# Substitutions in a nanobody directed at a RapZ C-terminal domain-containing protein

Target, a *Corynebacterium* RapZ C-terminal domain-containing protein: MITIISIGKKYDQPQPCDIHLDATEWPTPPPGHRKADGRHPAIQTSVLTRNPIIFEHLLLTAQFAQRLAQEQDQVTVVIECSEGIHRSVAGAEALLAYVTELGEEATVFHRDLGRRSA

Starting nanobody: QVQLVESGGGLVQAGDSLRLSCAASGRTLSLIIMGWFRQAPGKERERVASIFTINGDPDYADSVKGRFTISRDNAKRTLYLQMNTLKPEDTAVYYCAAKDFYKRLYWGQGTQVTVSS

A model of the two together, with the target as the first chain:
Amino acid sequence: MITIISIGKKYDQPQPCDIHLDATEWPTPPPGHRKADGRHPAIQTSVLTRNPIIFEHLLLTAQFAQRLAQEQDQVTVVIECSEGIHRSVAGAEALLAYVTELGEEATVFHRDLGRRSA
Amino acid sequence: QVQLVESGGGLVQAGDSLRLSCAASGRTLSLIIMGWFRQAPGKERERVASIFTINGDPDYADSVKGRFTISRDNAKRTLYLQMNTLKPEDTAVYYCAAKDFYKRLYWGQGTQVTVSS
Repeated sequence: MITIISIGKKYDQPQPCDIHLDATEWPTPPPGHRKADGRHPAIQTSVLTRNPIIFEHLLLTAQFAQRLAQEQDQVTVVIECSEGIHRSVAGAEALLAYVTELGEEATVFHRDLGRRSA
Repeated sequence: QVQLVESGGGLVQAGDSLRLSCAASGRTLSLIIMGWFRQAPGKERERVASIFTINGDPDYADSVKGRFTISRDNAKRTLYLQMNTLKPEDTAVYYCAAKDFYKRLYWGQGTQVTVSS
């Protein structure tokens, strides 16, 4: 089982994990899109397509998570950005898509979406 | 390397539907965008529809909105174009295309779609 958790640096420390990604330097979504969060396809597209290396990083992460899942029953991946709303959420959704396409059972949890202020 | 193979083209009457398929093989997880282009005789190749592979986010040319639907079956690594309410102006060679992480473009051989009046 692979568990993917998105978090914001603004809040609590990262939980213990096997793999940690820092998405703080990833492109931010345009101002007109910031009312939505990283679960929305338009946010994912705007964040992820601006730098193709992000896709490669996520695919390599998914493959490493798959390899660890052969050695242990639980694999935890934490993806972090500043607020835990857009970049880390979009990255976590994309990572879920990759690990699922690789044939792995996975879940995603967006730790800090409920903590968003208006 | 990625290989793309189209199928499903043919001769149909105006108002008919047709479904194109594009089978992808090779390093398909490296693909970030897939799409359909078409080229009619004497015209430039134009984008018909595209889809973002990771989340299925589609985009359509204005001329096909509401009539065509792009989709992808991730398990079969197959891209589809459902073409409804076909018009004679949809007559063209349809090409499957994809772009990978490194912005490399891959093209299929094309499949002919002919829509008679």

The site is largely helical, with nonpolar target residues such as P41, F55, L59 and Y98 bordered by the acidic E56 and E101. Initially, the nanobody's CDR1 lies against target F55, L59 and L102, its CDR2 reaches from P41 to Y98, and its CDR3 meets F55, E56 and L59.

All structures and binding effects here come from computer prediction, not from experiment. Residues are numbered sequentially, without an antibody numbering scheme. Every substitution is in the nanobody, and each candidate is compared with the reference, the best design so far.

## Candidate 1: D57E

Computed binding stays about level. In CDR2, D57 rests on target P41 and hydrogen-bonds to T45, whereas the longer glutamate only grazes them. That hydrogen bond appears dispensable, and the starting design remains the reference.

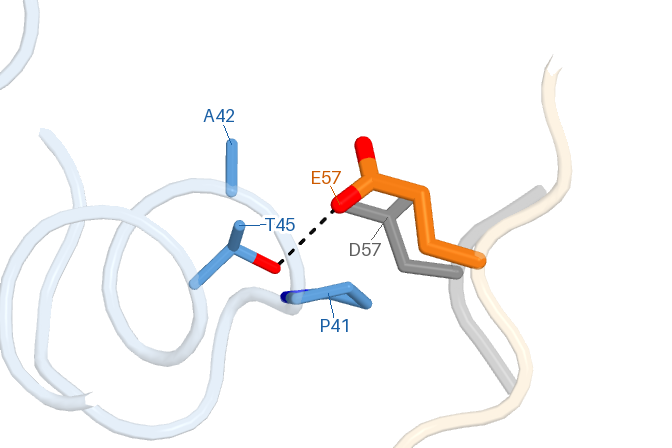
D57E near target P41 and T45, with the old side chain gray, the new one orange and target residues blue. Only one of the repeated predictions is pictured each time, with dashes for its possible hydrogen bonds; the text counts only contacts that most of the models share.

## Candidate 2: I54T/F101W

This pair is less likely to bind, by the model, and is dropped. I54 in CDR2 covers target A94, A97 and Y98, while F101 in CDR3 meets target F55, E56 and L59. Threonine adds polarity and tryptophan adds bulk, but with no reliable pose, neither can be singled out.

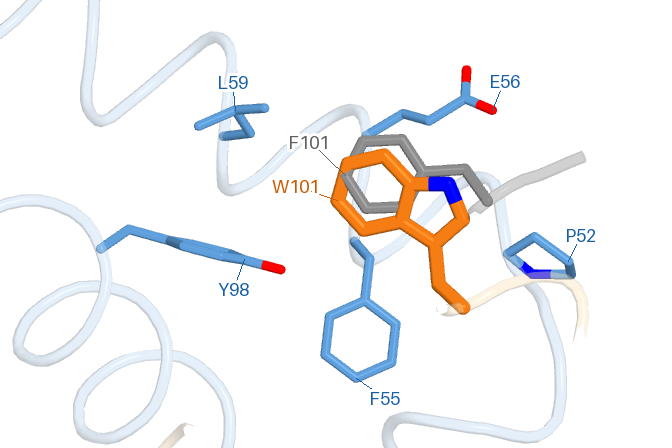
F101W with target F55, E56 and L59.

## Candidate 3: N55A

Computed binding hardly moves, so the reference stands. N55 in CDR2 hydrogen-bonds to target Q44 and the backbone of P41. Alanine keeps only the packing on P41, suggesting that those bonds contribute little.

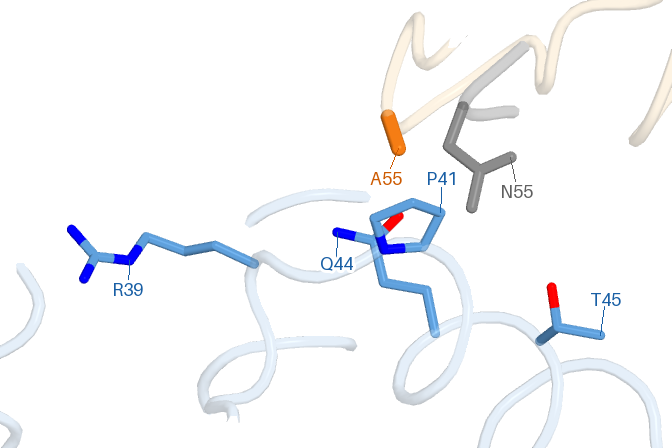
N55A beside target P41 and Q44.

## Candidate 4: I32F/F52W/N55Q

Computed binding goes up, and this becomes the reference. In CDR1, residue 32 moves from target F55 to T49, and nanobody S30 now meets F55. In CDR2, W52 also leaves target F55, keeps T45 and T49, and hydrogen-bonds to Q44. Q55 bonds to target Q44 and the R39 backbone.

Nanobody F101 also gains target L48 and T49. The larger side chains seem to rearrange the packing, although none can be credited alone.

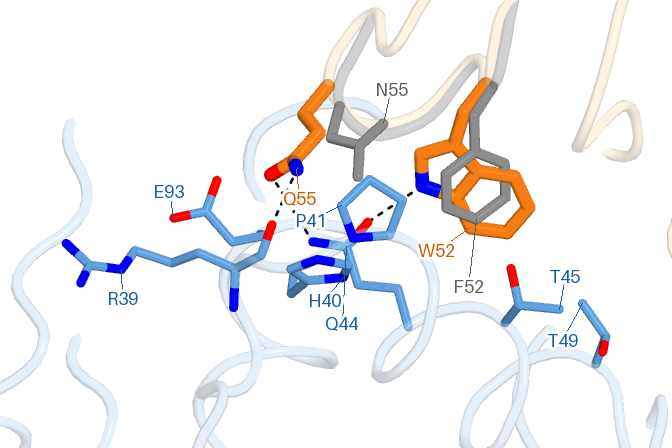
F52W and N55Q near target R39, Q44, T45 and T49, with the old binder laid onto the new pose.

## Candidate 5: S30I

The model rates this candidate less likely to bind, and serine stays. Either side chain at this CDR1 position touches target F55, so the contacts do not explain the decline. A branched side chain may be awkward here.

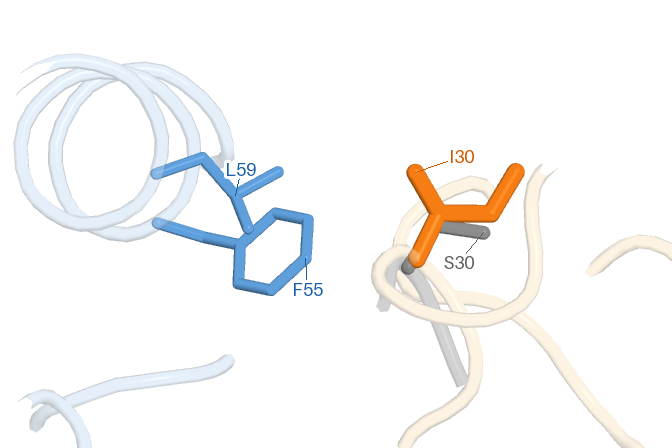
S30I next to target F55 and L59.

## Candidate 6: F101L

Computed binding goes down, and F101 is retained. Its ring lies against target L48, T49 and F55, whereas leucine yields no dependable pose. Both are hydrophobic, so shape probably matters in this spot.

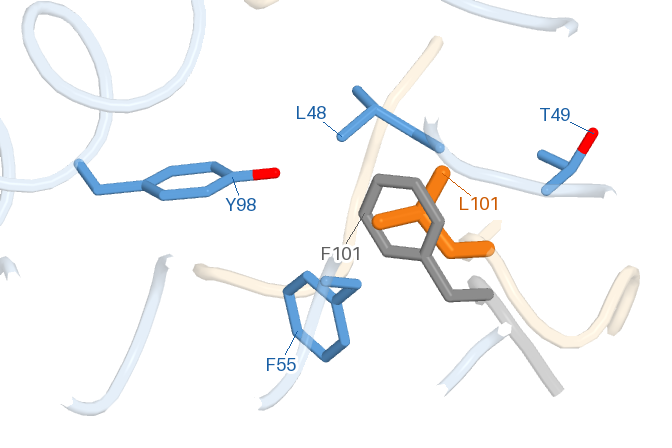
F101L with target L48, T49 and F55.

## Candidate 7: L29S

Binding becomes less likely, by the model, and the substitution is discarded. L29 in CDR1 nestles among target L59, Y98, E101 and L102. The serine variant cannot be placed confidently, plausibly because a small polar group leaves this mostly nonpolar patch uncovered.

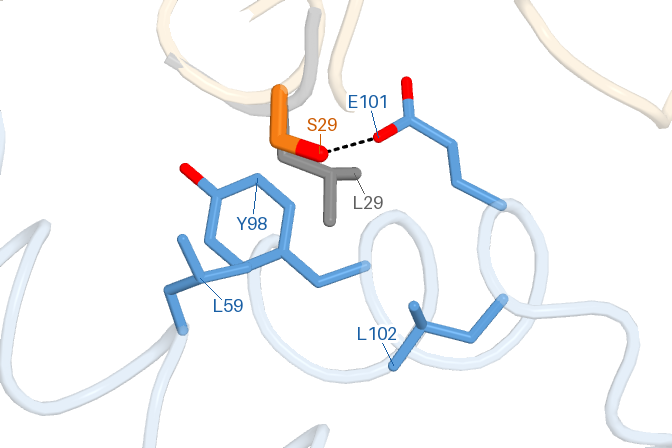
L29S among target L59, Y98, E101 and L102.

## Candidate 8: Q55N

Computed binding is essentially unchanged, and Q55 stays. The shorter amide loses the hydrogen bonds to target R39 and Q44. Elsewhere, nanobody W52 leaves target T49, and framework R77 gains a salt bridge to target E101. Hydrogen bonding from position 55 again looks optional.

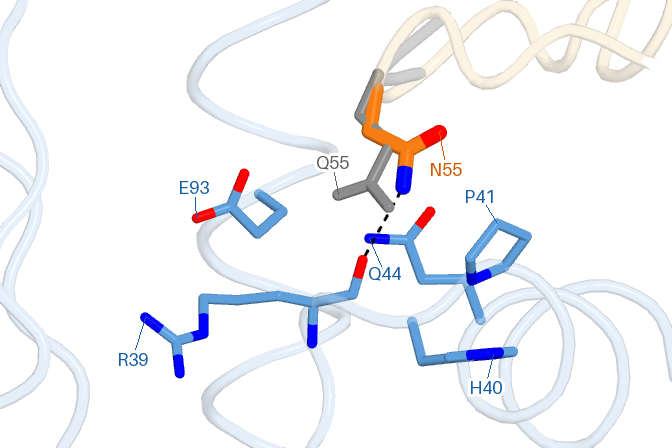
Q55N near target R39, P41 and Q44.

## Candidate 9: K103R

The model sees no real difference, so the reference is kept. K103 in CDR3 only brushes target T49, and arginine brushes T49 and R50. The charge is preserved and neither makes firm contact, which fits a peripheral position.

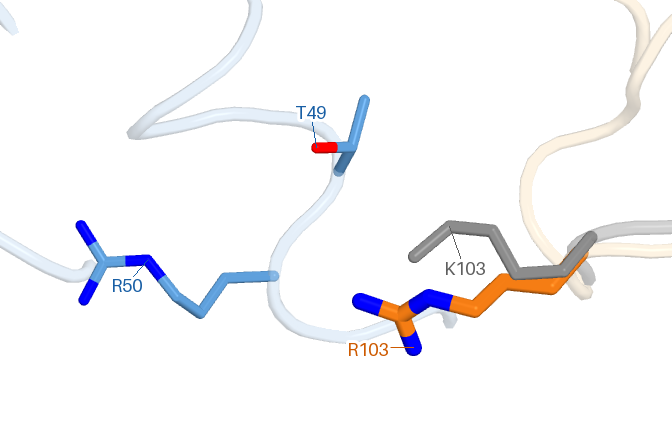
K103R beside target T49 and R50.

## Candidate 10: Q55A/F101V

This pair is more likely to bind, by the model, and becomes the reference. A55 trades glutamine's hydrogen bonds for packing on target P41. V101 keeps target L48 and F55 but releases T49.

Around them, nanobody L29 exchanges target L59 for F55, F32 gains T45, and I54 gains Q44 as W52 loses it. Smaller side chains may let their neighbors settle differently, but neither substitution is tested alone in this background.

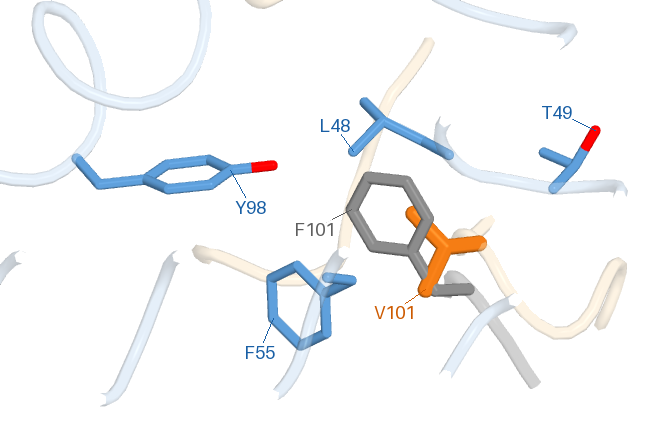
F101V with target L48, T49 and F55.

## Candidate 11: L29I/I54K/V101W

Computed binding falls steeply, and the reference stands. With no trustworthy pose, the cause is uncertain. Isoleucine reshapes the contact with target F55, Y98 and L102, and tryptophan adds bulk beside L48. Lysine could pair with target E93, but it also brings charge to the nonpolar A94 and A97.

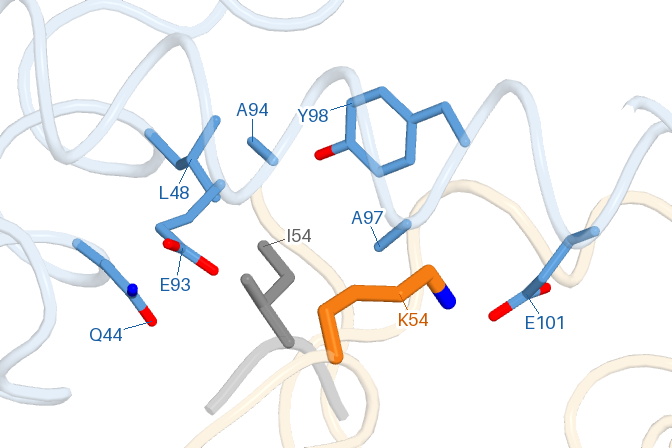
I54K near target E93, A94, A97 and Y98, with the variant laid onto the earlier design's pose.

## Candidate 12: R27S/L29I/S30N

By the model, this CDR1 variant is far less likely to bind, and it is set aside. R27 only skims target F55 and E56, while L29 and S30 both pack on F55. No clear pose emerges. L29I recurs from candidate 11, which makes it suspect without isolating it.

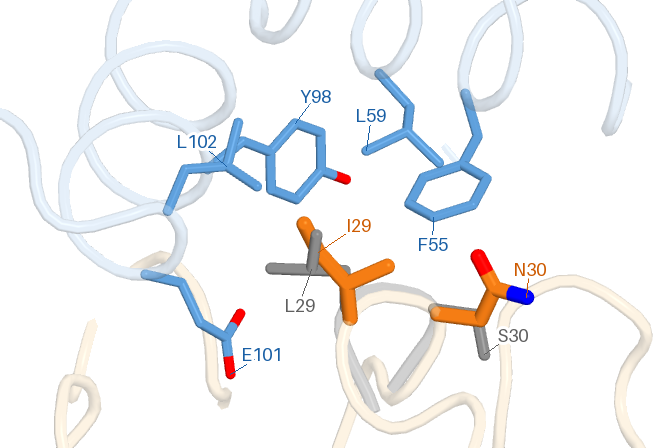
L29I and S30N near target F55, Y98 and L102.

## Candidate 13: S30K/V101L

Computed binding drops sharply, so neither substitution is kept. Both original residues touch target F55, and the variant has no reliable pose. Leucine at 101 was already unfavorable in candidate 6, and a long, charged lysine beside the ring may add to the cost.

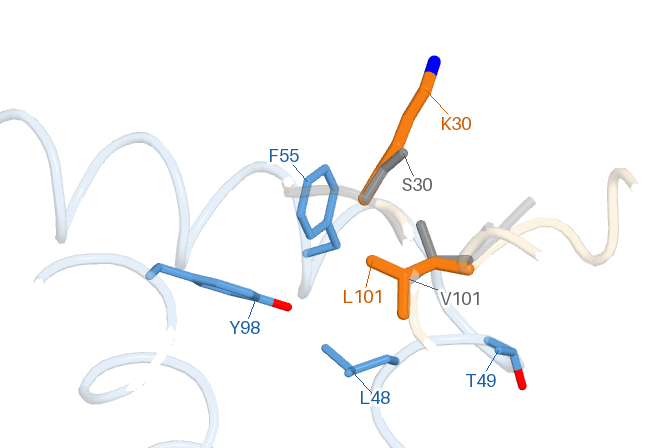
V101L and S30K near target L48 and F55, with the variant laid onto the earlier design's pose.

## Candidate 14: L29Y/I54F/Y102H

The model makes binding much less likely, and the reference is unchanged. Rings replace the aliphatic L29 and I54, which both meet target Y98. In CDR3, histidine replaces a tyrosine that packs on target P52 and hydrogen-bonds to E56. Crowding or a lost bond could be responsible, but the pose is too uncertain to tell.

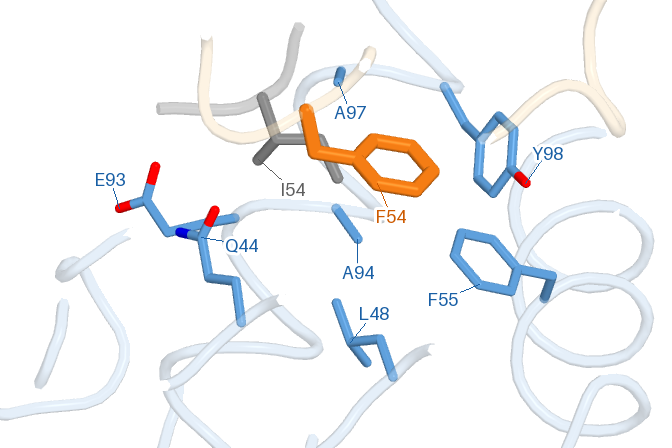
I54F among target A94, A97 and Y98.

## Candidate 15: R27N/T28I/L29W

Computed binding goes down, and the candidate is dropped. Neither N27 nor I28 touches the target steadily. W29 keeps leucine's partners and adds target L59, but nanobody I54 loses target Y98. The large ring may gain its contact at a neighbor's expense, though its effect is not isolated.

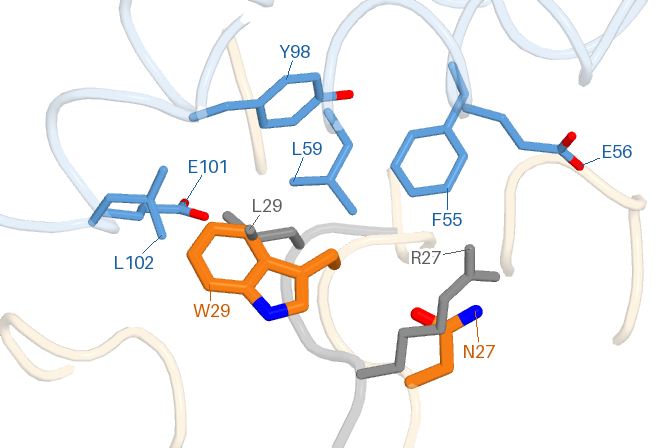
L29W and R27N near target F55, E56, L59 and Y98.

## Candidate 16: W52F

Restoring phenylalanine makes binding more likely, by the model, and gives a new reference. W52 packs on target P41 and T45, and F52 on P41 alone. At target E101, nanobody T28 gains a hydrogen bond and R77 packs in as N74 withdraws.

The smaller ring may allow better seating across the site. Although tryptophan arrived with the gain in candidate 4, it is not needed in this background.

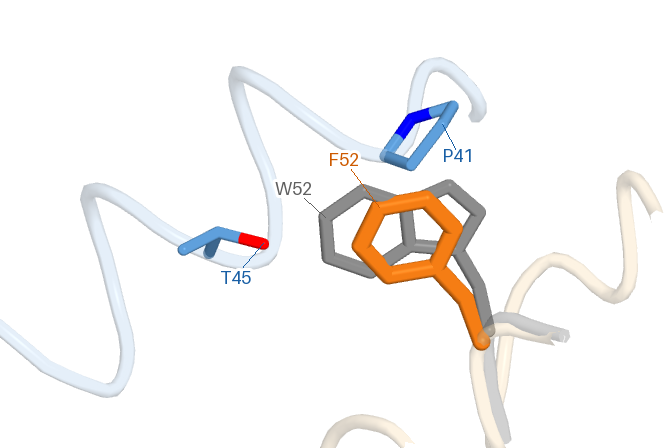
W52F beside target P41 and T45.

## Candidate 17: G56N

Computed binding goes down greatly, and glycine stays. G56 in CDR2 has no steady target contact, and asparagine merely grazes target P41, yet the pose shifts. Nanobody F32 and F52 gain packing, but R27 loses its salt bridge to target E56, T28 its bond to E101, and L29 its contact with F55. Glycine may permit a loop shape that asparagine disturbs.

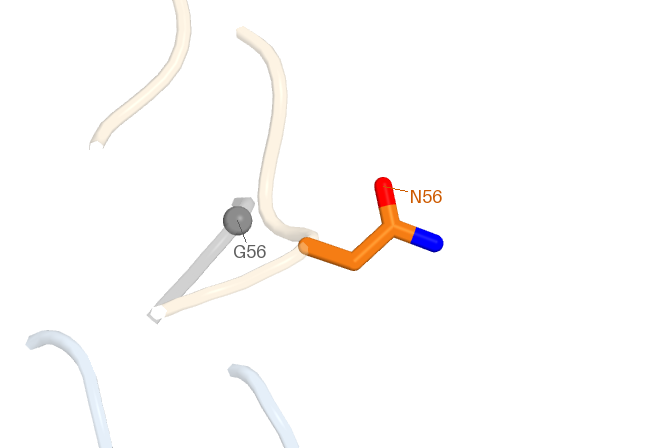
G56N, with the old binder laid onto the new pose.

## The final design

Candidate 16 is the best overall: QVQLVESGGGLVQAGDSLRLSCAASGRTLSLFIMGWFRQAPGKERERVASIFTIAGDPDYADSVKGRFTISRDNAKRTLYLQMNTLKPEDTAVYYCAAKDVYKRLYWGQGTQVTVSS

It differs from the start by I32F/N55A/F101V. By the model, it is far more likely to bind, and its interface is predicted with confidence.

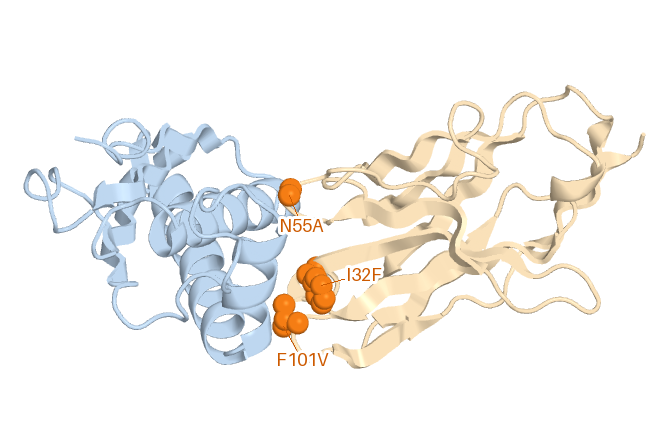
The final complex, with the target pale blue, the binder pale orange and side chains that differ from the start as orange spheres.

## What this target wants

The predictions favor a well-fitted nonpolar core. Nanobody L29 covers target F55, Y98 and L102, I54 covers A94, A97 and Y98, and V101 meets L48 and F55. Phenylalanine serves at 32, against target T45 and T49, and at 52, against P41. Small residues suit positions 30 and 55, and glycine suits 56.

Polar partners attend the target's acids: nanobody R27 and Y102 engage E56, while T28, R72 and R77 engage target E101. Hydrogen bonds from nanobody positions 55 and 57 appear optional.

The predictions argue against serine at 29, isoleucine at 30, asparagine at 56 and leucine at 101, and prefer phenylalanine to tryptophan at 52 in the final setting. Other replacements for L29 and I54 lose ground too, though only in combinations. Extra bulk or extra contacts alone do not assure better computed binding.